An aspartate on a strand, its backbone open to hydrogen bonding, marked the binding site on the target, an HTH LytTR-type domain-containing protein from Runella. A 94-residue minibinder was modelled against this strand and the neighbouring helices. All structures and effects on binding were computed, and none was measured.

Target sequence: MTMYHQLPLRTPIEVDSILYLQGDSNYTSVVFTNGQRLLLSKNIASLLTLLPETLFLRLSKTHAVNTTYLDKMHLKGYSRYAQLNTGQKFEISRRRASEMRKAKKAASFFAKTLQ

Starting binder: MNKVLAQEEFEAEGKKYRVSLVKDENGNFRVLLGKFENGEFKPYAEIPLKEFGLTQNQLEKIEQSESSELLYFIKIEKIKKQVKEIIKEEAKRQ

This is the structural model for those sequences.
Amino acid sequence: MTMYHQLPLRTPIEVDSILYLQGDSNYTSVVFTNGQRLLLSKNIASLLTLLPETLFLRLSKTHAVNTTYLDKMHLKGYSRYAQLNTGQKFEISRRRASEMRKAKKAASFFAKTLQ
Amino acid sequence: MNKVLAQEEFEAEGKKYRVSLVKDENGNFRVLLGKFENGEFKPYAEIPLKEFGLTQNQLEKIEQSESSELLYFIKIEKIKKQVKEIIKEEAKRQ
């Protein structure tokens, strides 16, 4: 069981060491690339406001991933997921997948590369 | 010669801009901002990656991803939002 360690967000966290976030109501597990976990008393939305917006991608109500380690995304059809270079897969909610496809259509060069 | 990985055109404060994420001939990733004057595109500024929480290493790893094109597009959309805010704040100072 991870300790109730509450990390002060003004203390430097090495952002590259964060692999993904897993939210559970008012708590979020920060999962690191080395396999360690840190449980924070912050919901995932609040935690994401303190991290670089360009680096983390919210996939659903419960998960956000560090895009540095993201290998595959499948946005289309009945199987929507993001897969990390670790092999781990995370479901992408219908709403998030739709938002990602709409945003990509705004950049005409990349509309054809969606799967 | 720069390779454009993603770019977005937008309007702010009555002027038209283009922000681009590029990889230069030396392999360096850069965020370049240009503006349009009388329909003609002109280079305007380069914004350091760190202003967006990005590093060369992160973008290099993303380049190796099967989803690199989509990921660059997602990033340029968020970069555009931040650049729009910068332009708005500068306009308030005159």

The binder met the target mainly through its two helices and the loop between them. Each variant was made from the current lead, initially the starting design, and compared with it.

## Variant 1: E8L

Binder E8, on the first strand, had no consistent contact with the target. Leucine there was predicted to be severely damaging. No reliable complex emerged, which the original contacts did not explain.

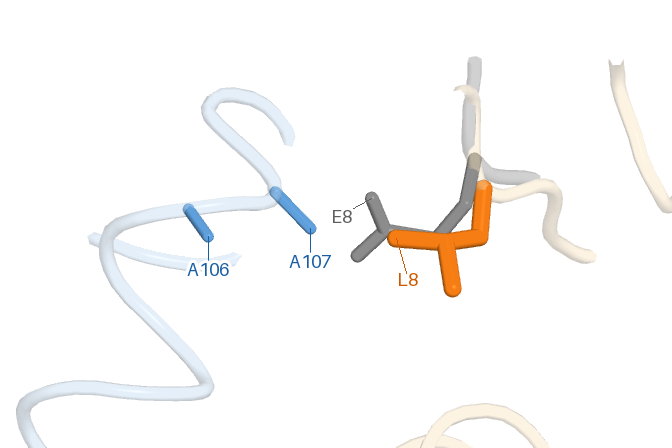
E8L overlaid on the earlier pose near target A106 and A107, with the old side chain gray, the new one orange and target residues blue. Each close-up shows one of several predicted models, with close polar atoms joined by dashes; only those that persist from model to model count as bonds in the text.

## Variant 2: I74L

In the binder's second helix, I74 packed against target L57. Its isomer leucine was predicted to bind far worse, with no dependable pose. Since both are hydrophobic, the position of the side-chain branch probably mattered.

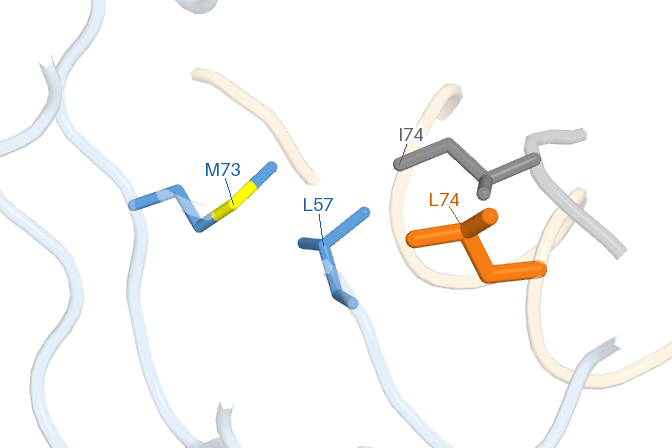
I74L with target L57 and M73.

## Variant 3: S67H

Binder loop residue S67 paired backbone to backbone with target D71, while its hydroxyl hydrogen-bonded to the backbone of target D71 and M73. Histidine ranked lower and left the binding mode uncertain. An imidazole may be too large to replace a hydroxyl so close to the strand.

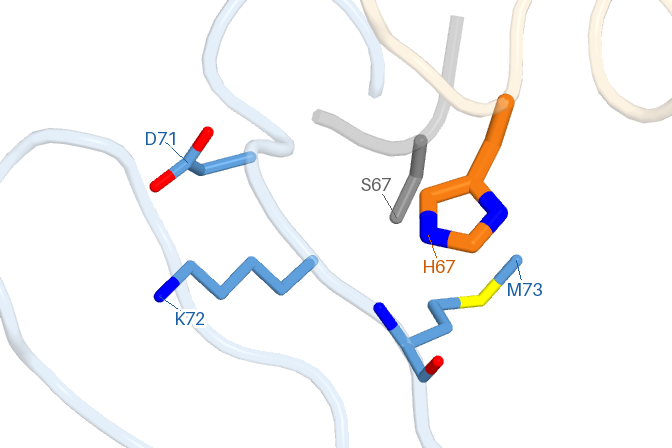
S67H with target D71, K72 and M73.

## Variant 4: K75E

From the binder's second helix, K75 hydrogen-bonded to target T67 and the backbone of target T54. The charge reversal was predicted to impair binding greatly, and no convincing pose remained. A carboxylate may have been unwelcome beside oxygens that had accepted hydrogen bonds from lysine.

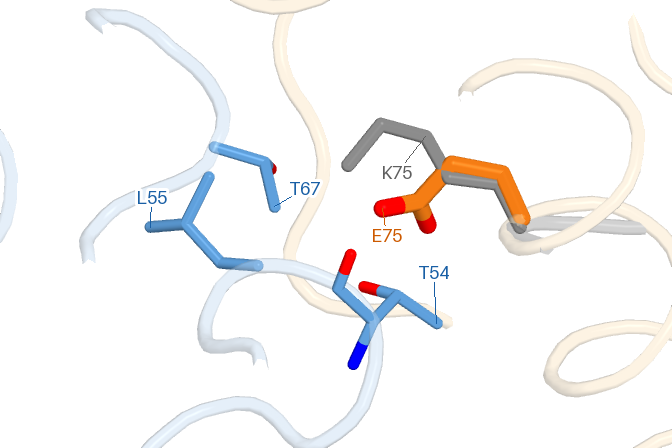
K75E overlaid on the earlier pose, with target T54, L55 and T67.

## Variant 5: A6T and S67T

Binder A6, on the first strand, only grazed target F110, whereas S67 held the loop to target D71 and M73. With threonine at both positions, the variant ranked much lower and could not be placed reliably. The extra methyl at 67 might have crowded the strand, but neither mutation was tested alone.

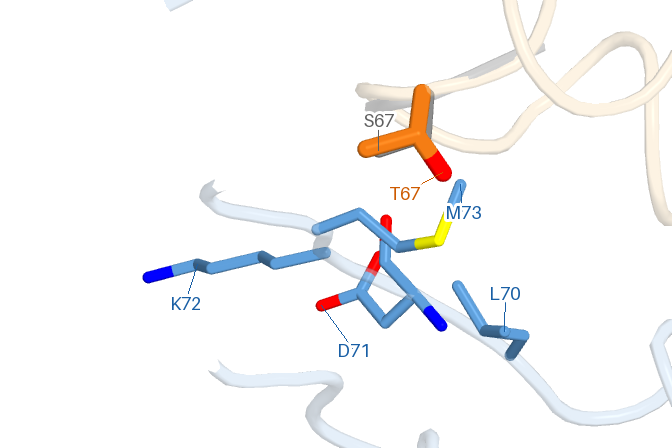
S67T overlaid on the earlier pose, with target L70, D71, K72 and M73.

## Variant 6: Q58N

In the binder's first helix, Q58 hydrogen-bonded to target D16 and packed against target L55 and T68. Shortening it to asparagine was predicted to be highly advantageous, and this variant became the current lead.

N58 kept the D16 and L55 contacts and now hydrogen-bonded to T68, while binder F52 gained packing against target T54. Removing a methylene apparently placed the amide within reach of both polar partners, with less flexibility to lose on binding.

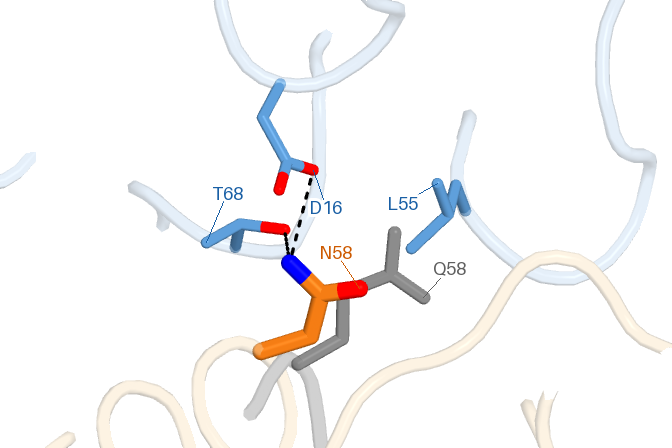
Q58N with target D16, L55 and T68.

## Variant 7: F73Y

Binder F73, in the second helix, rested on target A103 and A107. Tyrosine was predicted to bind worse. It retained A107 but lost A103, suggesting that this nonpolar helical face accommodated the added hydroxyl poorly.

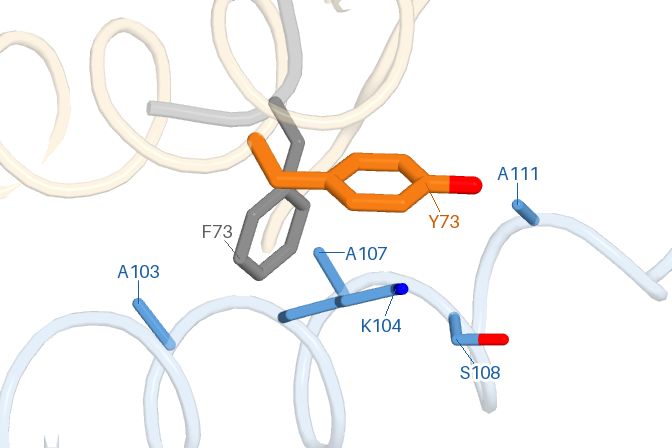
F73Y with target A103, K104, A107, S108 and A111.

## Variant 8: K78Y

Further along that helix, binder K78 packed against target E53 and T54 and hydrogen-bonded to the backbone of target E53 and F56. Tyrosine was predicted to be very damaging, and no trustworthy pose was found. A rigid ring probably could not mimic a flexible chain presenting an ammonium group to backbone carbonyls.

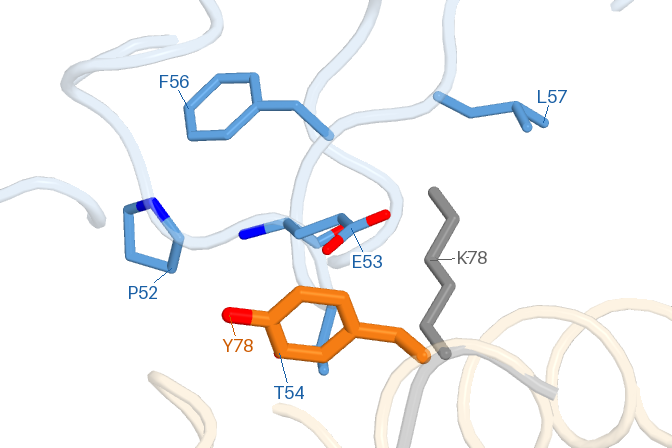
K78Y overlaid on the earlier pose, with target P52, E53, T54, F56 and L57.

## Variant 9: F73D

Aspartate replaced the binder's F73 ring, which lay on target A103 and A107. The variant ranked far lower, without a well-defined complex. A short, charged side chain would cover little of the alanine surface and be costly to strip of water.

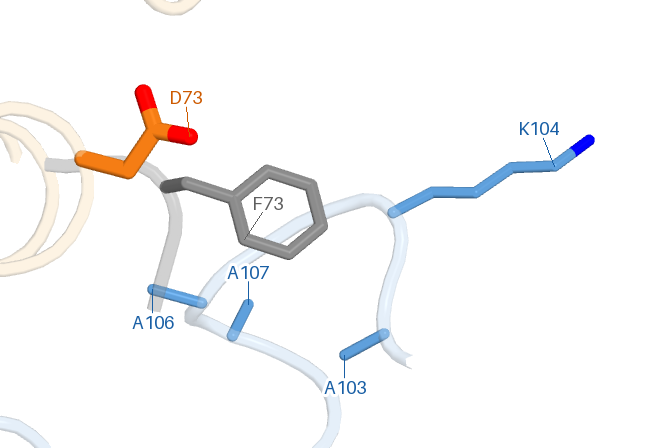
F73D with target A103, K104, A106 and A107.

## Variant 10: E46D and L70H

Binder E46, on the fourth strand, made no lasting target contact, while binder L70, in the second helix, packed against target M73 and K104. Together, E46D and L70H were predicted to improve binding, and both entered the current lead.

D46 stayed out of contact. H70 kept leucine's partners, added packing against target L75, M100 and A103, and hydrogen-bonded to the backbone of target M100 and K104. Binder L71 and I74 also gained packing on target M73, and binder E66 on target D71. A ring able both to pack and to hydrogen-bond plausibly suited this pocket, although its contribution was not separated from that of E46D.

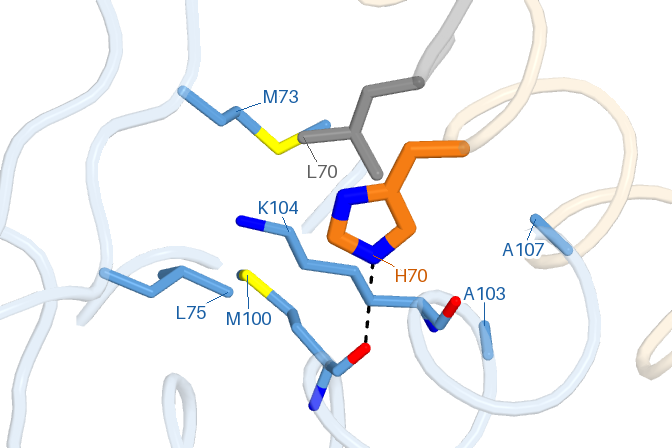
L70H with target M73, L75, M100, A103, K104 and A107.

## Variant 11: S65N and S67E

In the binder's loop, S65 hydrogen-bonded to the backbone of target L70 and D71, and S67 to that of target D71 and M73. The double mutation was predicted to impair binding severely.

N65 preserved its position's hydrogen bonds, but E67 exchanged the strand contacts for a salt bridge with target K104. Binder E66 lost its backbone bonding to D71, and binder I62 lost target T68. The salt bridge seemingly could not compensate for the disrupted pairing, though either mutation may have contributed.

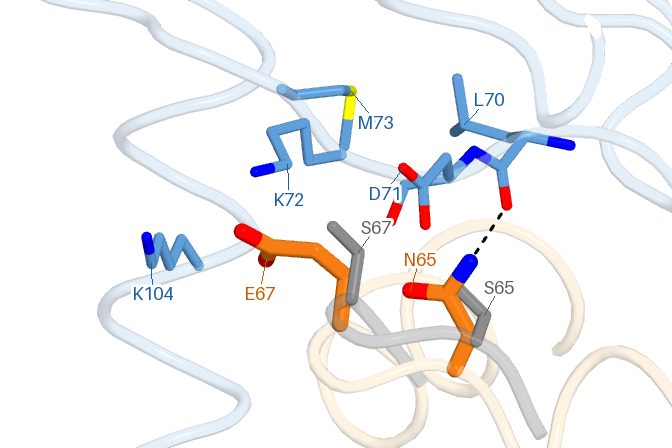
S65N and S67E with target L70, D71, K72, M73 and K104.

## Variant 12: P43E

Binder P43 lay on the fourth strand, without a steady target partner. Glutamate ranked lower. It found no partner either, yet binder E66 and I74 lost their packing on target D71 and M73, respectively, while binder S65 gained packing on D71. Any effect was presumably indirect.

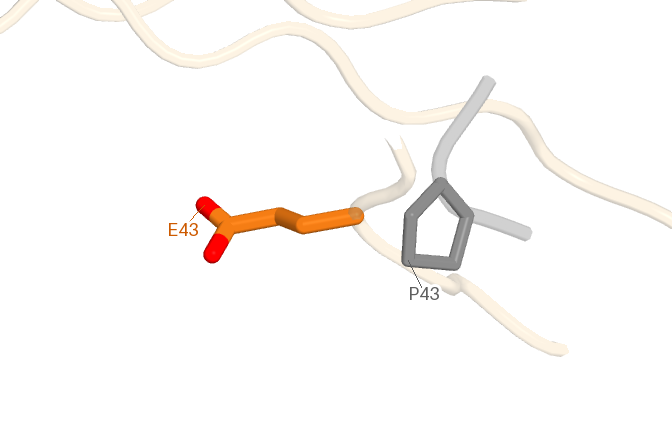
P43E, with no target residue near enough to show.

## Variant 13: K78Q

Glutamine replaced binder K78, which bridged the backbone of target E53 and F56 and packed on target E53 and T54. The mutation was predicted to be damaging.

Q78 kept T54 and F56 but lost E53, and the pose shifted. Binder E8 and E9 replaced V4 against target F110, and binder L54 reached target L55, while binder I62 lost target T68 and S67 lost a hydrogen bond to target D71. As with tyrosine, lysine's reach and charge seemed hard to replace.

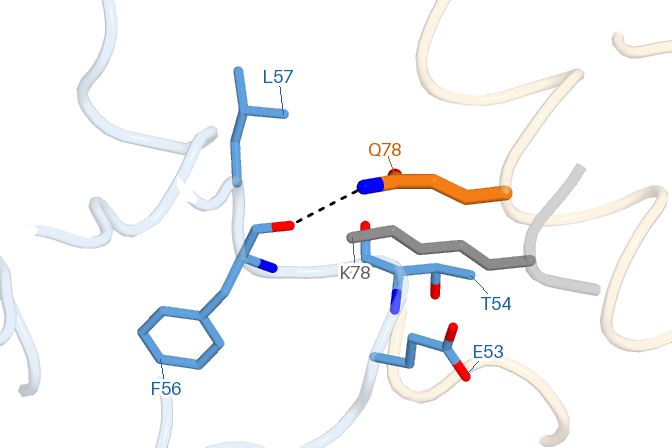
K78Q with target E53, T54, F56 and L57.

## Variant 14: F73R

In the current lead, binder F73 covered target A103, A106, A107 and F110. Arginine was predicted to bind much worse.

R73 packed only on A107 and brought positive charge near target K104. Binder H70 lost its A103 packing and K104 hydrogen bond, and binder I74 lost target M73. Repulsion may have added to the cost, but all three substitutions here suggested a preference for a nonpolar ring.

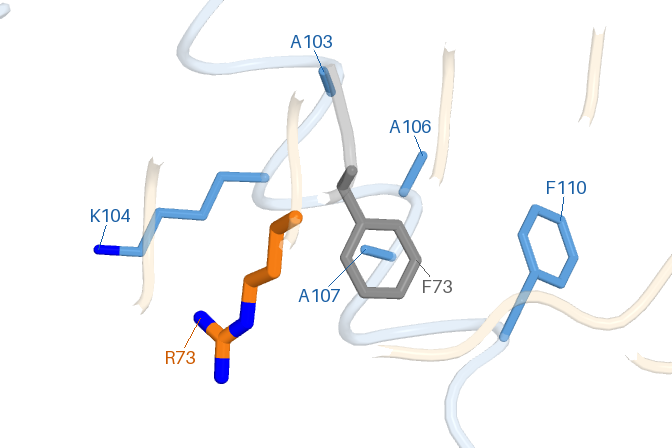
F73R with target A103, K104, A106, A107 and F110.

## Variant 15: K75I

Binder K75, still hydrogen-bonded to target T67 and the T54 backbone, was changed to isoleucine. This variant ranked higher and became the current lead.

I75 only brushed T54, while binder L54 gained packing against target L55. The lysine's hydrogen bonds were thus dispensable, and perhaps had not repaid the cost of desolvating its charge. In hindsight, K75E had probably suffered from the added negative charge more than from the lost bonds.

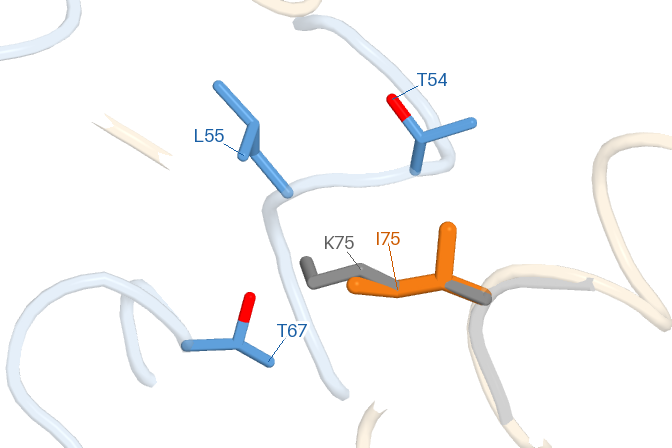
K75I with target T54, L55 and T67.

## Variant 16: I62F and L71F

Binder I62, in the first helix, packed on target T67 and T68, and binder L71, in the second, on target T67, L70 and M73. Phenylalanine at both was predicted to be strongly damaging, leaving no credible pose. The rings may have overfilled the space around T67, though one alone could have been responsible.

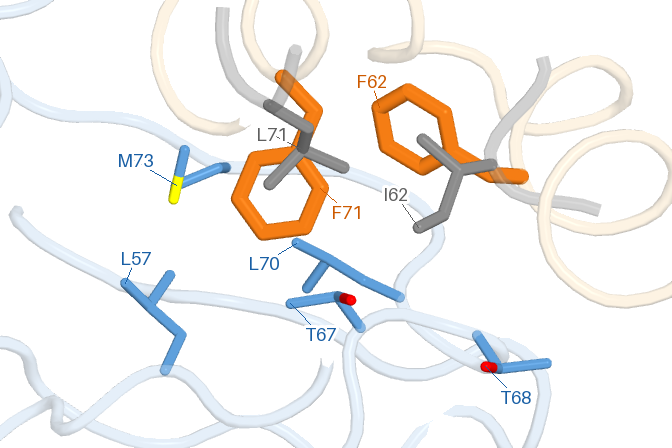
I62F and L71F with target L57, T67, T68, L70 and M73.

## Variant 17: K61E and E77T

Binder K61, in the first helix, packed against target T68, while E77, in the second, had no regular target contact. The pair K61E and E77T was predicted to impair binding. E61 still touched T68 and T77 gained no partner, so the contacts offered no explanation.

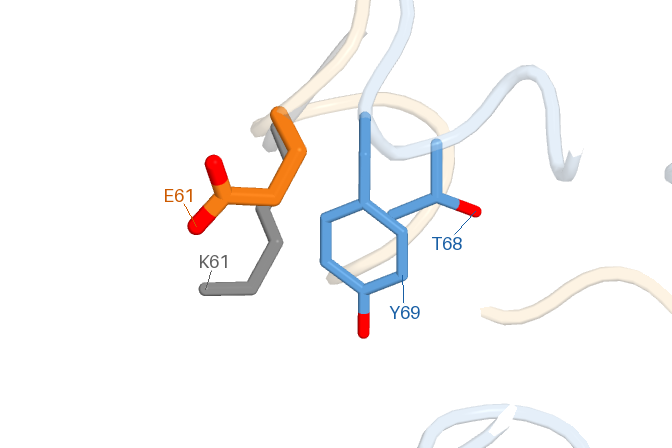
K61E with target T68 and Y69.

## The resulting design

Variant 15 was the best overall, carrying E46D, Q58N, L70H and K75I. It was predicted to bind far better than the starting design, with a confidently modelled interface.

Final binder: MNKVLAQEEFEAEGKKYRVSLVKDENGNFRVLLGKFENGEFKPYADIPLKEFGLTQNNLEKIEQSESSEHLYFIIIEKIKKQVKEIIKEEAKRQ

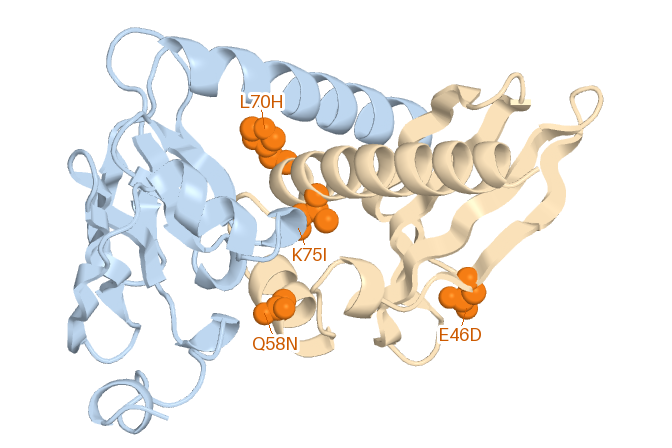
The final complex, with the target pale blue, the binder pale orange and the mutated side chains as orange spheres.

Against this target, the predictions favored a binder loop paired with the backbone around target D71, with serine kept at 67 and S65 bonding alongside. They favored a short amide at binder 58, between target D16 and T68, and lysine at 78, reaching the backbone of target E53 and F56. Histidine at binder 70, tested only with E46D, suited the pocket between target M73 and K104.

Nonpolar contacts were best served by phenylalanine at binder 73 on the target's alanine-rich helix, isoleucine at 74 against target L57, and aliphatic residues at 62 and 71 around target T67. Isoleucine was preferred to either charge tried at 75. The predictions disfavored larger residues at binder 67, polar or charged groups at 73, and paired aromatics at 62 and 71. They also cautioned against treating positions outside the interface, such as binder 8 and 43, as free to change.